Interviewer: The target is the bacterial peptide methionine sulfoxide reductase MsrB.

Target sequence: MADDKTLTDAEWRERLSPEQYHVLREAGTERAFTGKYDKHYDAGEYYCAGCGAKLFASDAKYNSGCGWPAFTKPAEGEAVTEHRDTSFGMVRTEVVCSNCDGHLGHVFPDGPPDAGGMRYCINSASLSFEPDDTSGDDAD

Starting minibinder: SPYEELVEILIRILEENGIIKSEEQREMYRKLFSELMKGSAEERDKLIEFFAETNPKYNHEILPYI

Here is the predicted structure of the unmutated complex.
């Protein structure tokens, strides 16, 4: 079955590493400053590690200093879906992949004002990066 | 304990976010966070990371406790 919304938990566990499963399917958060894309600013595109949908682009990535990858916006407005949650009296807006419902992280209104004011705070384990020019060759 | 200062930092964050508005609420959260500090290191780290995510301007004060 290739329809990602109908995969079972067992199929997700087989597709995903334990860390990816913990984040995407169990809504876990990777440890701050440990993710492979935390300090990664190469030009390219970020895809859902579970289903391969395009989620973010490098031109929206910035250094928020928070310990997780931060983006000012998704690649397309419908790439992610938002849900509210509340802990300790604080409301967070959860961000999930619209295609497979995998948990990505949260979005906050404390981002750069000149880029729309939003900070998409995203787990590296939810993402797979493809550099620009991934066909292997050239500096053109 | 080494976590008493952290608890007070988290309390201050909640006050600055407008969540704690009374001394009664302050004591409620102090008890809650103090109890969470008695849990596993994983549970403490999750609490610290929650505040680091939601209030990144405090990260240099709270992330050293991880």
């Amino acid at each position: 079955m290739a329809d990602d919304k109908t995969l079972t938990d067992a199929e997700w566990r087989e597709r995903l590493s334990p860390e990816q499963y913990h984040v995407l399917r169990e809504a876990g958060t990777e440890r701050a400053f440990t993710g492979k894309y935390d300090k990664h600013y190469d030009a390219g595109e970020y895809y859902c590690a579970g289903c391969g949908a395009k989620l973010f682009a490098s031109d929206a990535k910035y250094n928020s200093g928070c310990g997780w990858p931060a983006f000012t916006k998704p690649a397309e407005g419908e790439a992610v879906t938002e849900h509210r949650d509340t802990s300790f009296g604080m409301v967070r807006t959860e961000v999930v992949c619209s295609n497979c419902d995998g948990h990505l992280g949260h979005v906050f209104p404390d981002g750069p004002p000149d880029a729309g004011g939003m900070r998409y705070c995203i787990n590296s384990a939810s993402l797979s990066f493809e550099p620009d020019d991934t066909s292997g060759d050239d500096a053109d | 304990s080494p976590y008493e200062e952290l608890v007070e930092i988290l309390i201050r964050i909640l006050e600055e976010n407008g969540i704690i508005k009374s001394e009664e609420q302050r004591e409620m959260y102090r008890k809650l966070f103090s109890e969470l500090m008695k849990g596993s290191a994983e549970e403490r780290d999750k609490l610290i990371e929650f505040f680091a995510e939601t209030n990144p301007k405090y990260n240099h004060e709270i992330l050293p406790y991880i």

Designer: Every structure and binding outcome here is computed rather than measured.

Interviewer: F33Y changes the binder's Phe33, on helix 2, which rests against the target's Phe88. Is this variant a stronger or weaker binder than the start?

Designer: Stronger, by prediction, so it becomes the template for further mutations. Tyr33 keeps the contact and hydrogen bonds to the Phe88 backbone, while the binder's Tyr29 and Thr54 gain hydrogen bonds to the target's Gly89 and Arg92, respectively. A few other contacts fade, but the added hydroxyl probably helps anchor this target loop.

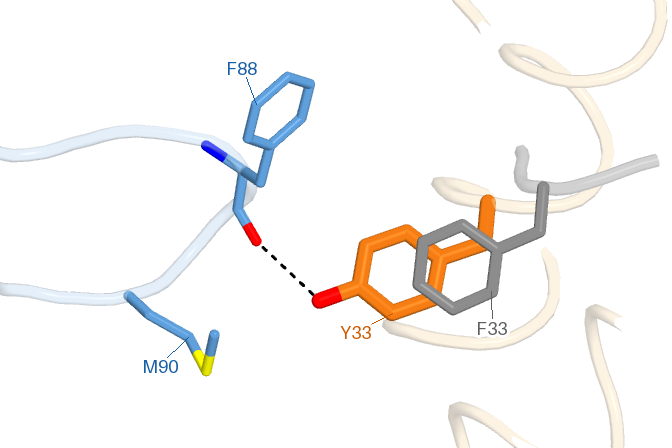
F33Y, with the old side chain in gray, the new one in orange, and the target's Phe88 and Met90 in blue. These views use one predicted model apiece and draw its polar contacts as dashes; the text goes by what most predictions agree on, which may be fewer bonds.

Interviewer: On binder helix 3, Phe50 touches the target's Ser87, Phe88, Met90 and Arg92, while Glu53 forms a salt bridge with Arg92 and a hydrogen bond to the target's His106. Would F50W with E53V hurt binding?

Designer: Yes, it's predicted to hurt badly. Trp50 loses Ser87, and Val53 loses both of those polar links. Extra bulk and a missing charge are each plausible causes, but the pair doesn't separate them.

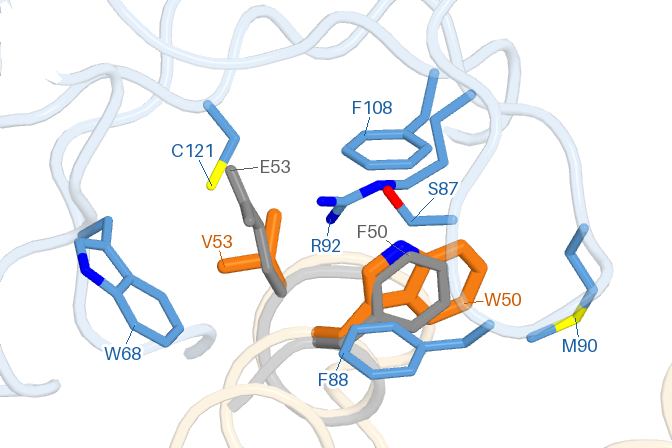
F50W and E53V among target residues including Trp68, Phe88, Met90 and Arg92.

Interviewer: The binder's terminal Ile66 only grazes the target's Arg31. Is the I66Q variant predicted to bind more strongly?

Designer: No, it appears comparable, and the template stays. Gln66 settles against Arg31, but the binder's Thr54 loses its hold on the target's Arg92, so gains and losses may cancel.

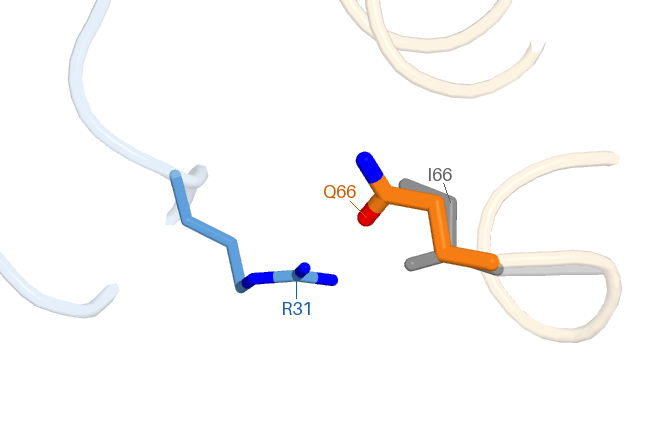
I66Q beside the target's Arg31.

Interviewer: The binder's Tyr29 and Tyr33 hydrogen bond to the target backbone at Gly89 and Phe88. Is the binder improved by Y29K with Y33R?

Designer: It appears not; predicted binding worsens sharply. The variant can't be placed reliably on the target, so its contacts are unknown. Flexible, charged chains may be poor substitutes for rings that both pack and hydrogen bond.

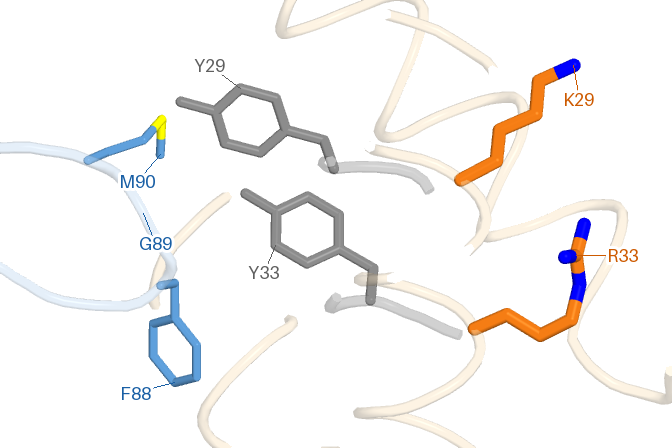
Y29K and Y33R, laid onto the template's pose, with the target's Phe88, Gly89 and Met90.

Interviewer: Asn55, in the binder loop after helix 3, has no lasting contact with the target. Suppose N55F were introduced. What would happen to binding?

Designer: It would likely improve, and this variant becomes the template. Phe55 lies against the target's Met90, with no other contacts changing. An aromatic ring suits methionine's greasy, sulfur-containing side chain and probably buries more of it.

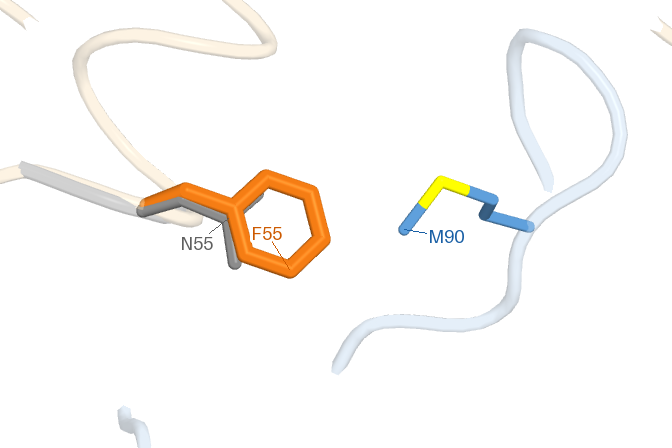
N55F beside the target's Met90.

Interviewer: Glu49, on binder helix 3, forms a salt bridge with the target's Arg31. Does E49N gain or lose affinity compared with the template?

Designer: It loses predicted affinity. Asn49 merely skims the target's Trp68 and the loop from Thr29 to Ala32. A shorter, neutral side chain presumably offers less attraction near the positive Arg31.

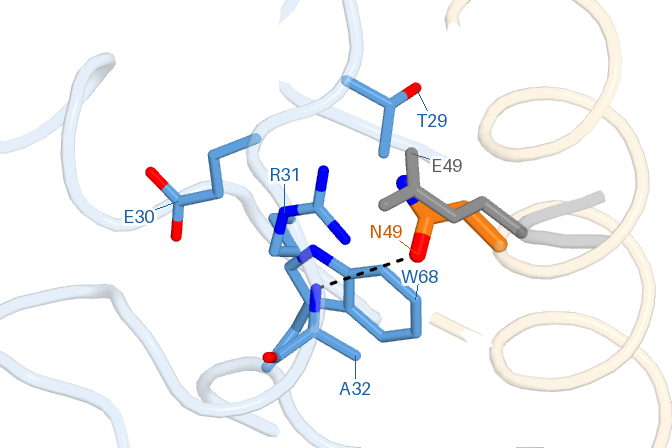
E49N with the target's Thr29 to Ala32 and Trp68.

Interviewer: E49Y replaces that same salt-bridging glutamate with a ring. Is this binder stronger or weaker than the template?

Designer: Weaker, as modelled. Tyr49 reaches the target's Thr29, Arg31 and Trp68, but the binder's Asp45 loses its bridge to Arg31, and its Glu53 lets go of the target's His106. Added packing apparently doesn't replace the charge.

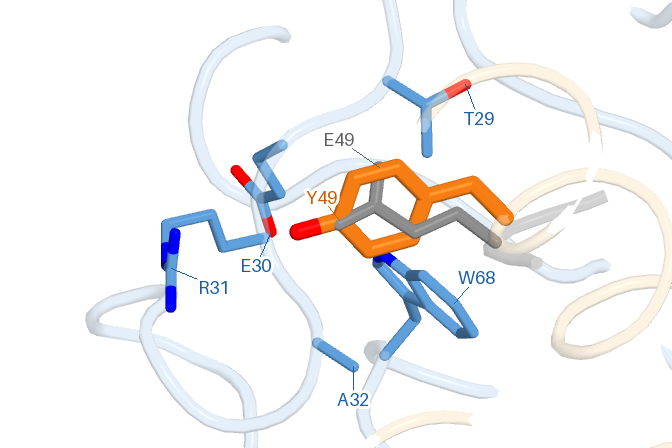
E49Y with target residues including Thr29, Arg31 and Trp68.

Interviewer: Would Y33R with E49D hurt, given that the binder's Tyr33 holds the target's Phe88 and its Glu49 pairs with the target's Arg31?

Designer: Yes, it's predicted to hurt. Asp49 keeps the salt bridge and touches the target's Trp68, whereas Arg33 finds no stable partner and the binder's Tyr29 releases the target's Gly89. That points toward Y33R, though neither mutation is isolated.

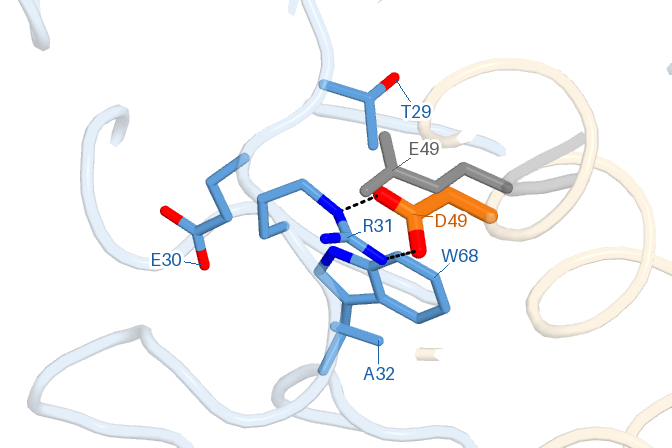
E49D with target residues including Arg31 and Trp68.

Interviewer: The binder's Phe50 nestles among the target's Ser87, Phe88, Met90 and Arg92. Is F50D predicted to bind more strongly?

Designer: No, it appears to bind more weakly. Asp50 gains a salt bridge with Arg92 but gives up Ser87 and Met90, and the binder's Leu14 also leaves Met90. This largely nonpolar patch seems to need a ring's coverage more than another charge pair.

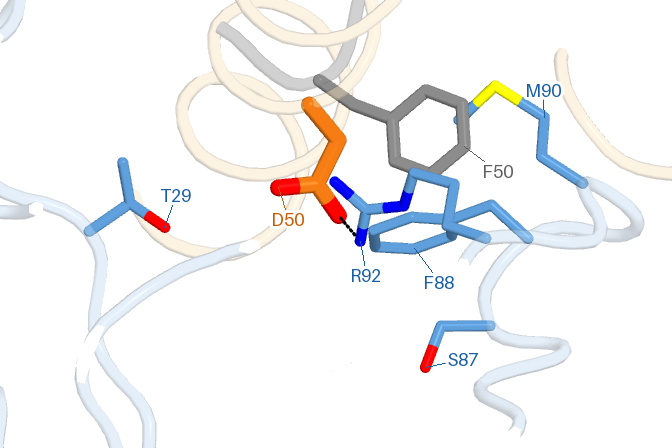
F50D among target residues including Ser87, Phe88, Met90 and Arg92.

Interviewer: Tyr29, on binder helix 2, lies against the target's Gly89 and bonds to its backbone. Is the binder improved by Y29N?

Designer: It appears not; computed binding is far worse. Asn29 only brushes the target's Phe88, and the binder's Tyr33 stops packing there. Asparagine can form hydrogen bonds, but is probably too short to make this one.

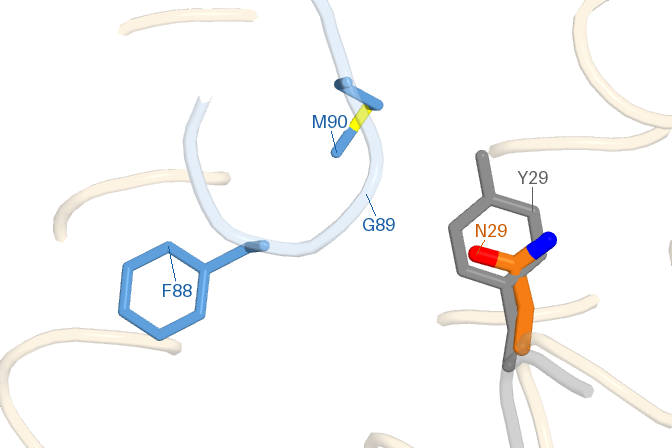
Y29N with the target's Phe88, Gly89 and Met90.

Interviewer: Leu47, on binder helix 3, touches the target's Phe88, and Leu63, on helix 4, touches the target's Ala32 and Phe33. What would happen with L47Y and L63V together?

Designer: Binding would probably weaken a great deal. Val63 retains only the target's Phe33. Tyr47 still meets Phe88, but helix 2 loses contacts there, including the hydrogen bond from Tyr33. The larger ring may crowd its neighbours, though either mutation could be responsible.

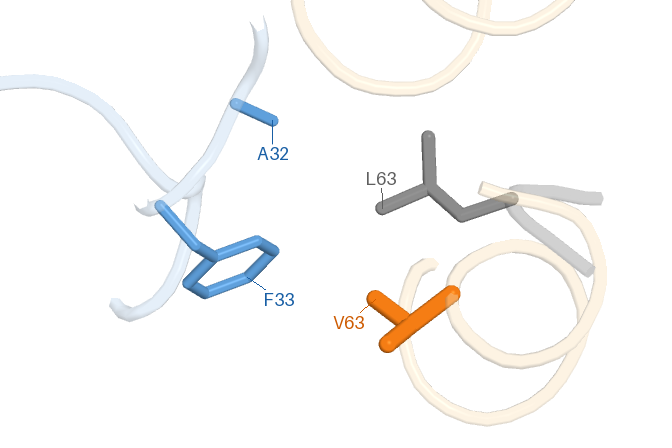
L63V beside the target's Ala32 and Phe33.

Interviewer: Asp45, on binder helix 3, has a salt bridge to the target's Arg31. Does D45E gain or lose affinity?

Designer: Neither; predicted affinity is conserved, and Asp45 stays. Glu45 keeps the bridge while the binder's Glu49 loses its own, suggesting that Arg31 needs nearby negative charge more than a direct bridge from each acid.

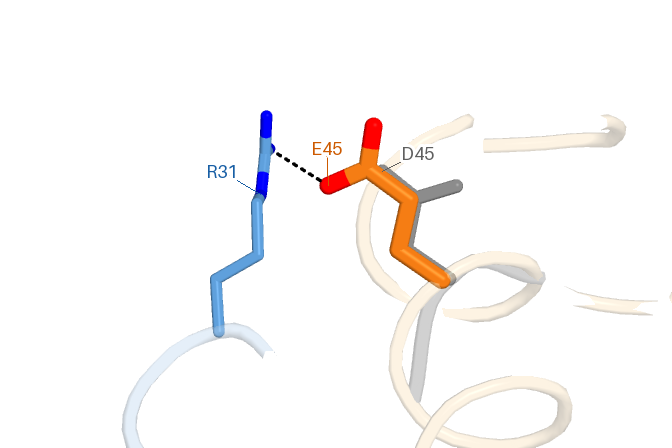
D45E beside the target's Arg31.

Interviewer: Leu36, on binder helix 2, leans on the target's Phe88, while the binder's Ile66 hardly reaches the target's Arg31. Is the variant with L36T and I66Q stronger or weaker?

Designer: Stronger, in the prediction, and both mutations join the template. Gln66 packs against Arg31 and hydrogen bonds to it as the Glu49 bridge drops away, while Thr36 scarcely meets Phe88. The new bond may help, but I66Q alone makes no clear difference on an earlier template, so neither mutation gets sole credit.

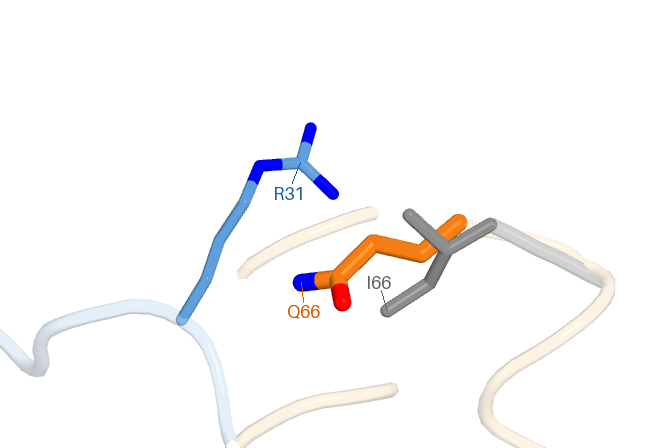
I66Q with the target's Arg31.

Interviewer: The binder's Leu32 and Tyr33 both sit against the target's Phe88, with Tyr33 also bonding to its backbone. Is the binder improved by L32H with Y33M?

Designer: It appears not; modelled binding falls steeply. His32 still touches Phe88, but Met33 holds no steady contact, and the binder's Tyr29 and Gln66 lose their hydrogen bonds. This fits the other Tyr33 replacements, although each comes with a second mutation.

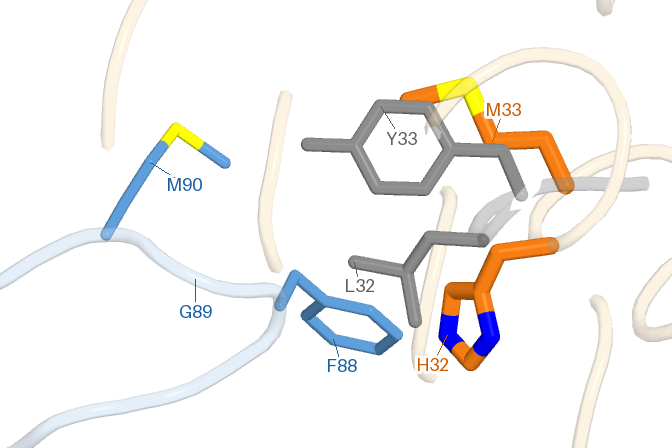
L32H and Y33M with the target's Phe88, Gly89 and Met90.

Interviewer: Phe51, on binder helix 3, presses against the target's Met90. Suppose F51L were introduced. What would happen?

Designer: Binding would probably weaken. Leu51 is still hydrophobic but makes only glancing contact with Met90, so the ring's reach and broad face seem to matter.

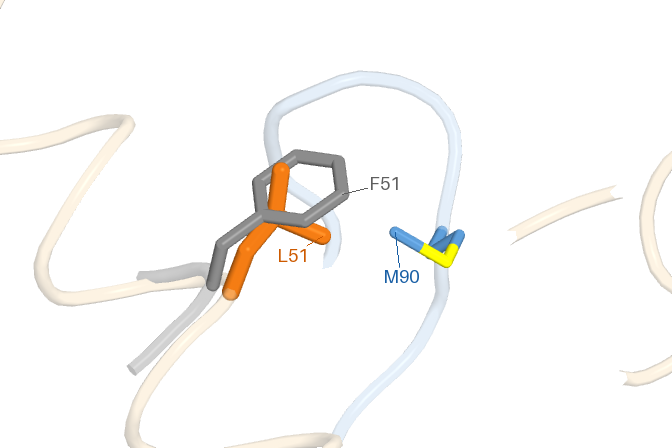
F51L beside the target's Met90.

Interviewer: Y29W enlarges the binder ring that touches and hydrogen bonds to the target's Gly89. Does it gain or lose affinity?

Designer: It is expected to lose affinity. Trp29 covers the target's Gly89 and Met90 but lacks the backbone bond, and the binder's Leu32 comes off the target's Phe88. As with asparagine, the likely shortfall is a missing hydroxyl at tyrosine's reach.

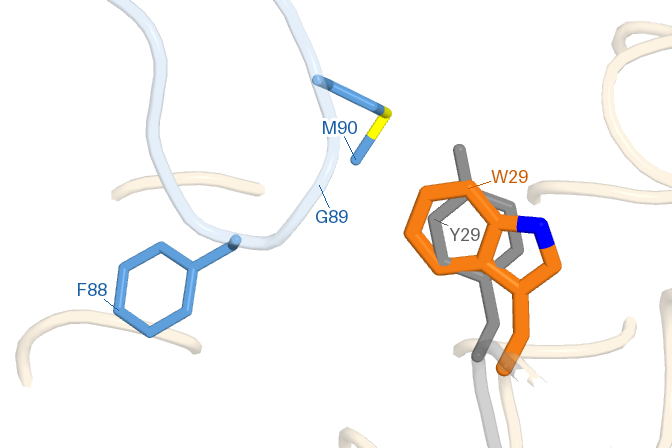
Y29W with the target's Phe88, Gly89 and Met90.

Interviewer: Thr54, on binder helix 3, touches the target's Arg92 and Phe108 and hydrogen bonds to that arginine. Is T54W stronger or weaker than the template?

Designer: Weaker, as computed. Trp54 adds contacts with the target's Met90 and Pro109 and bonds to its Val91 backbone. However, the Arg92 hydrogen bond goes, and the binder's Phe50 leaves the target's Ser87. The contacts don't clearly explain the result, though crowding is possible.

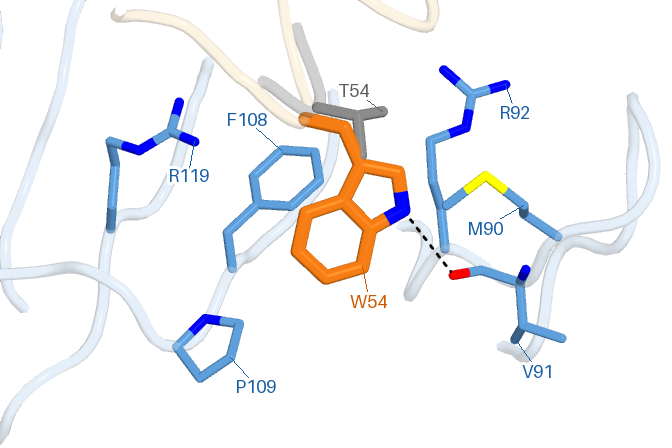
T54W among target residues including Met90, Val91, Arg92, Phe108 and Pro109.

Interviewer: The binder's Leu32 rests on the target's Phe88. Would L32M hurt how it sticks?

Designer: No, likely no real effect, so Leu32 stays. Met32 keeps Phe88 and also reaches the target's Gly89. Either nonpolar chain seems adequate here.

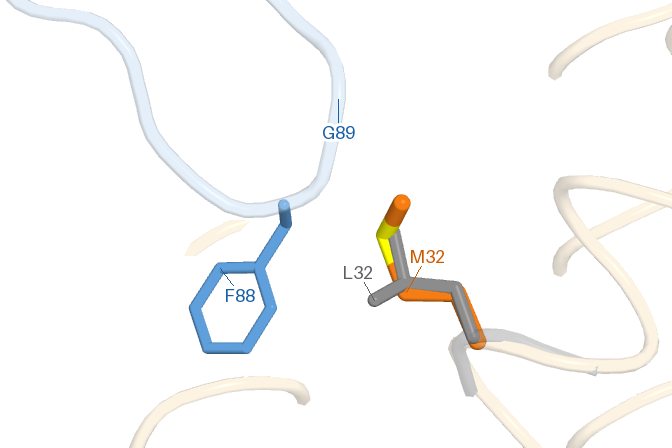
L32M beside the target's Phe88 and Gly89.

Interviewer: Which design is best overall?

Designer: The one carrying F33Y, L36T, N55F and I66Q. It is predicted to bind far better than the start, and its interface is modelled with confidence.

Its sequence: SPYEELVEILIRILEENGIIKSEEQREMYRKLYSETMKGSAEERDKLIEFFAETFPKYNHEILPYQ

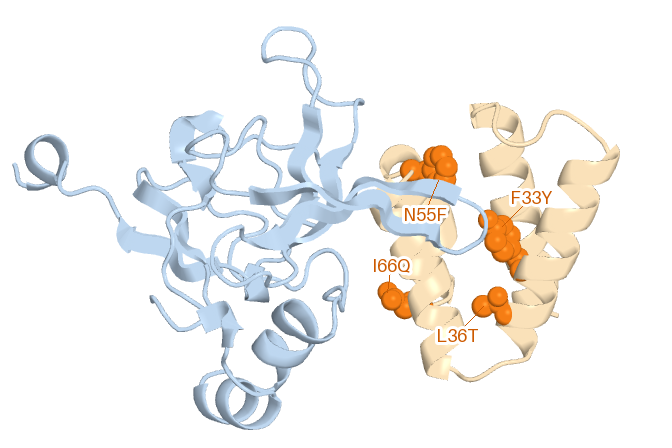
The final complex, with the target in pale blue, the binder in pale orange, and side chains that differ from the start as orange spheres.

Interviewer: What does this target want from a binder?

Designer: The predictions favor a close grip on the target's Phe88, Gly89 and Met90. Tyrosines at binder positions 29 and 33 supply packing and backbone hydrogen bonds. Nonpolar chains at 32 and 47 flank Phe88, while Leu14 and phenylalanines at 50, 51 and 55 gather around Met90.

Around that patch, they favor matched polar groups. The binder's Glu53 engages the target's Arg92 and His106, and a compact threonine at 54 also bonds to Arg92. Near the target's Arg31, they favor acids at binder positions 45 and 49, plus Gln66 when it comes with Thr36.

They disfavor replacing either tyrosine, removing the charge at 49, putting an acid at 50, shrinking 51 or placing a bulky ring at 54. Extra contacts often fail to improve predicted binding when they displace a well-placed hydrogen bond or charge.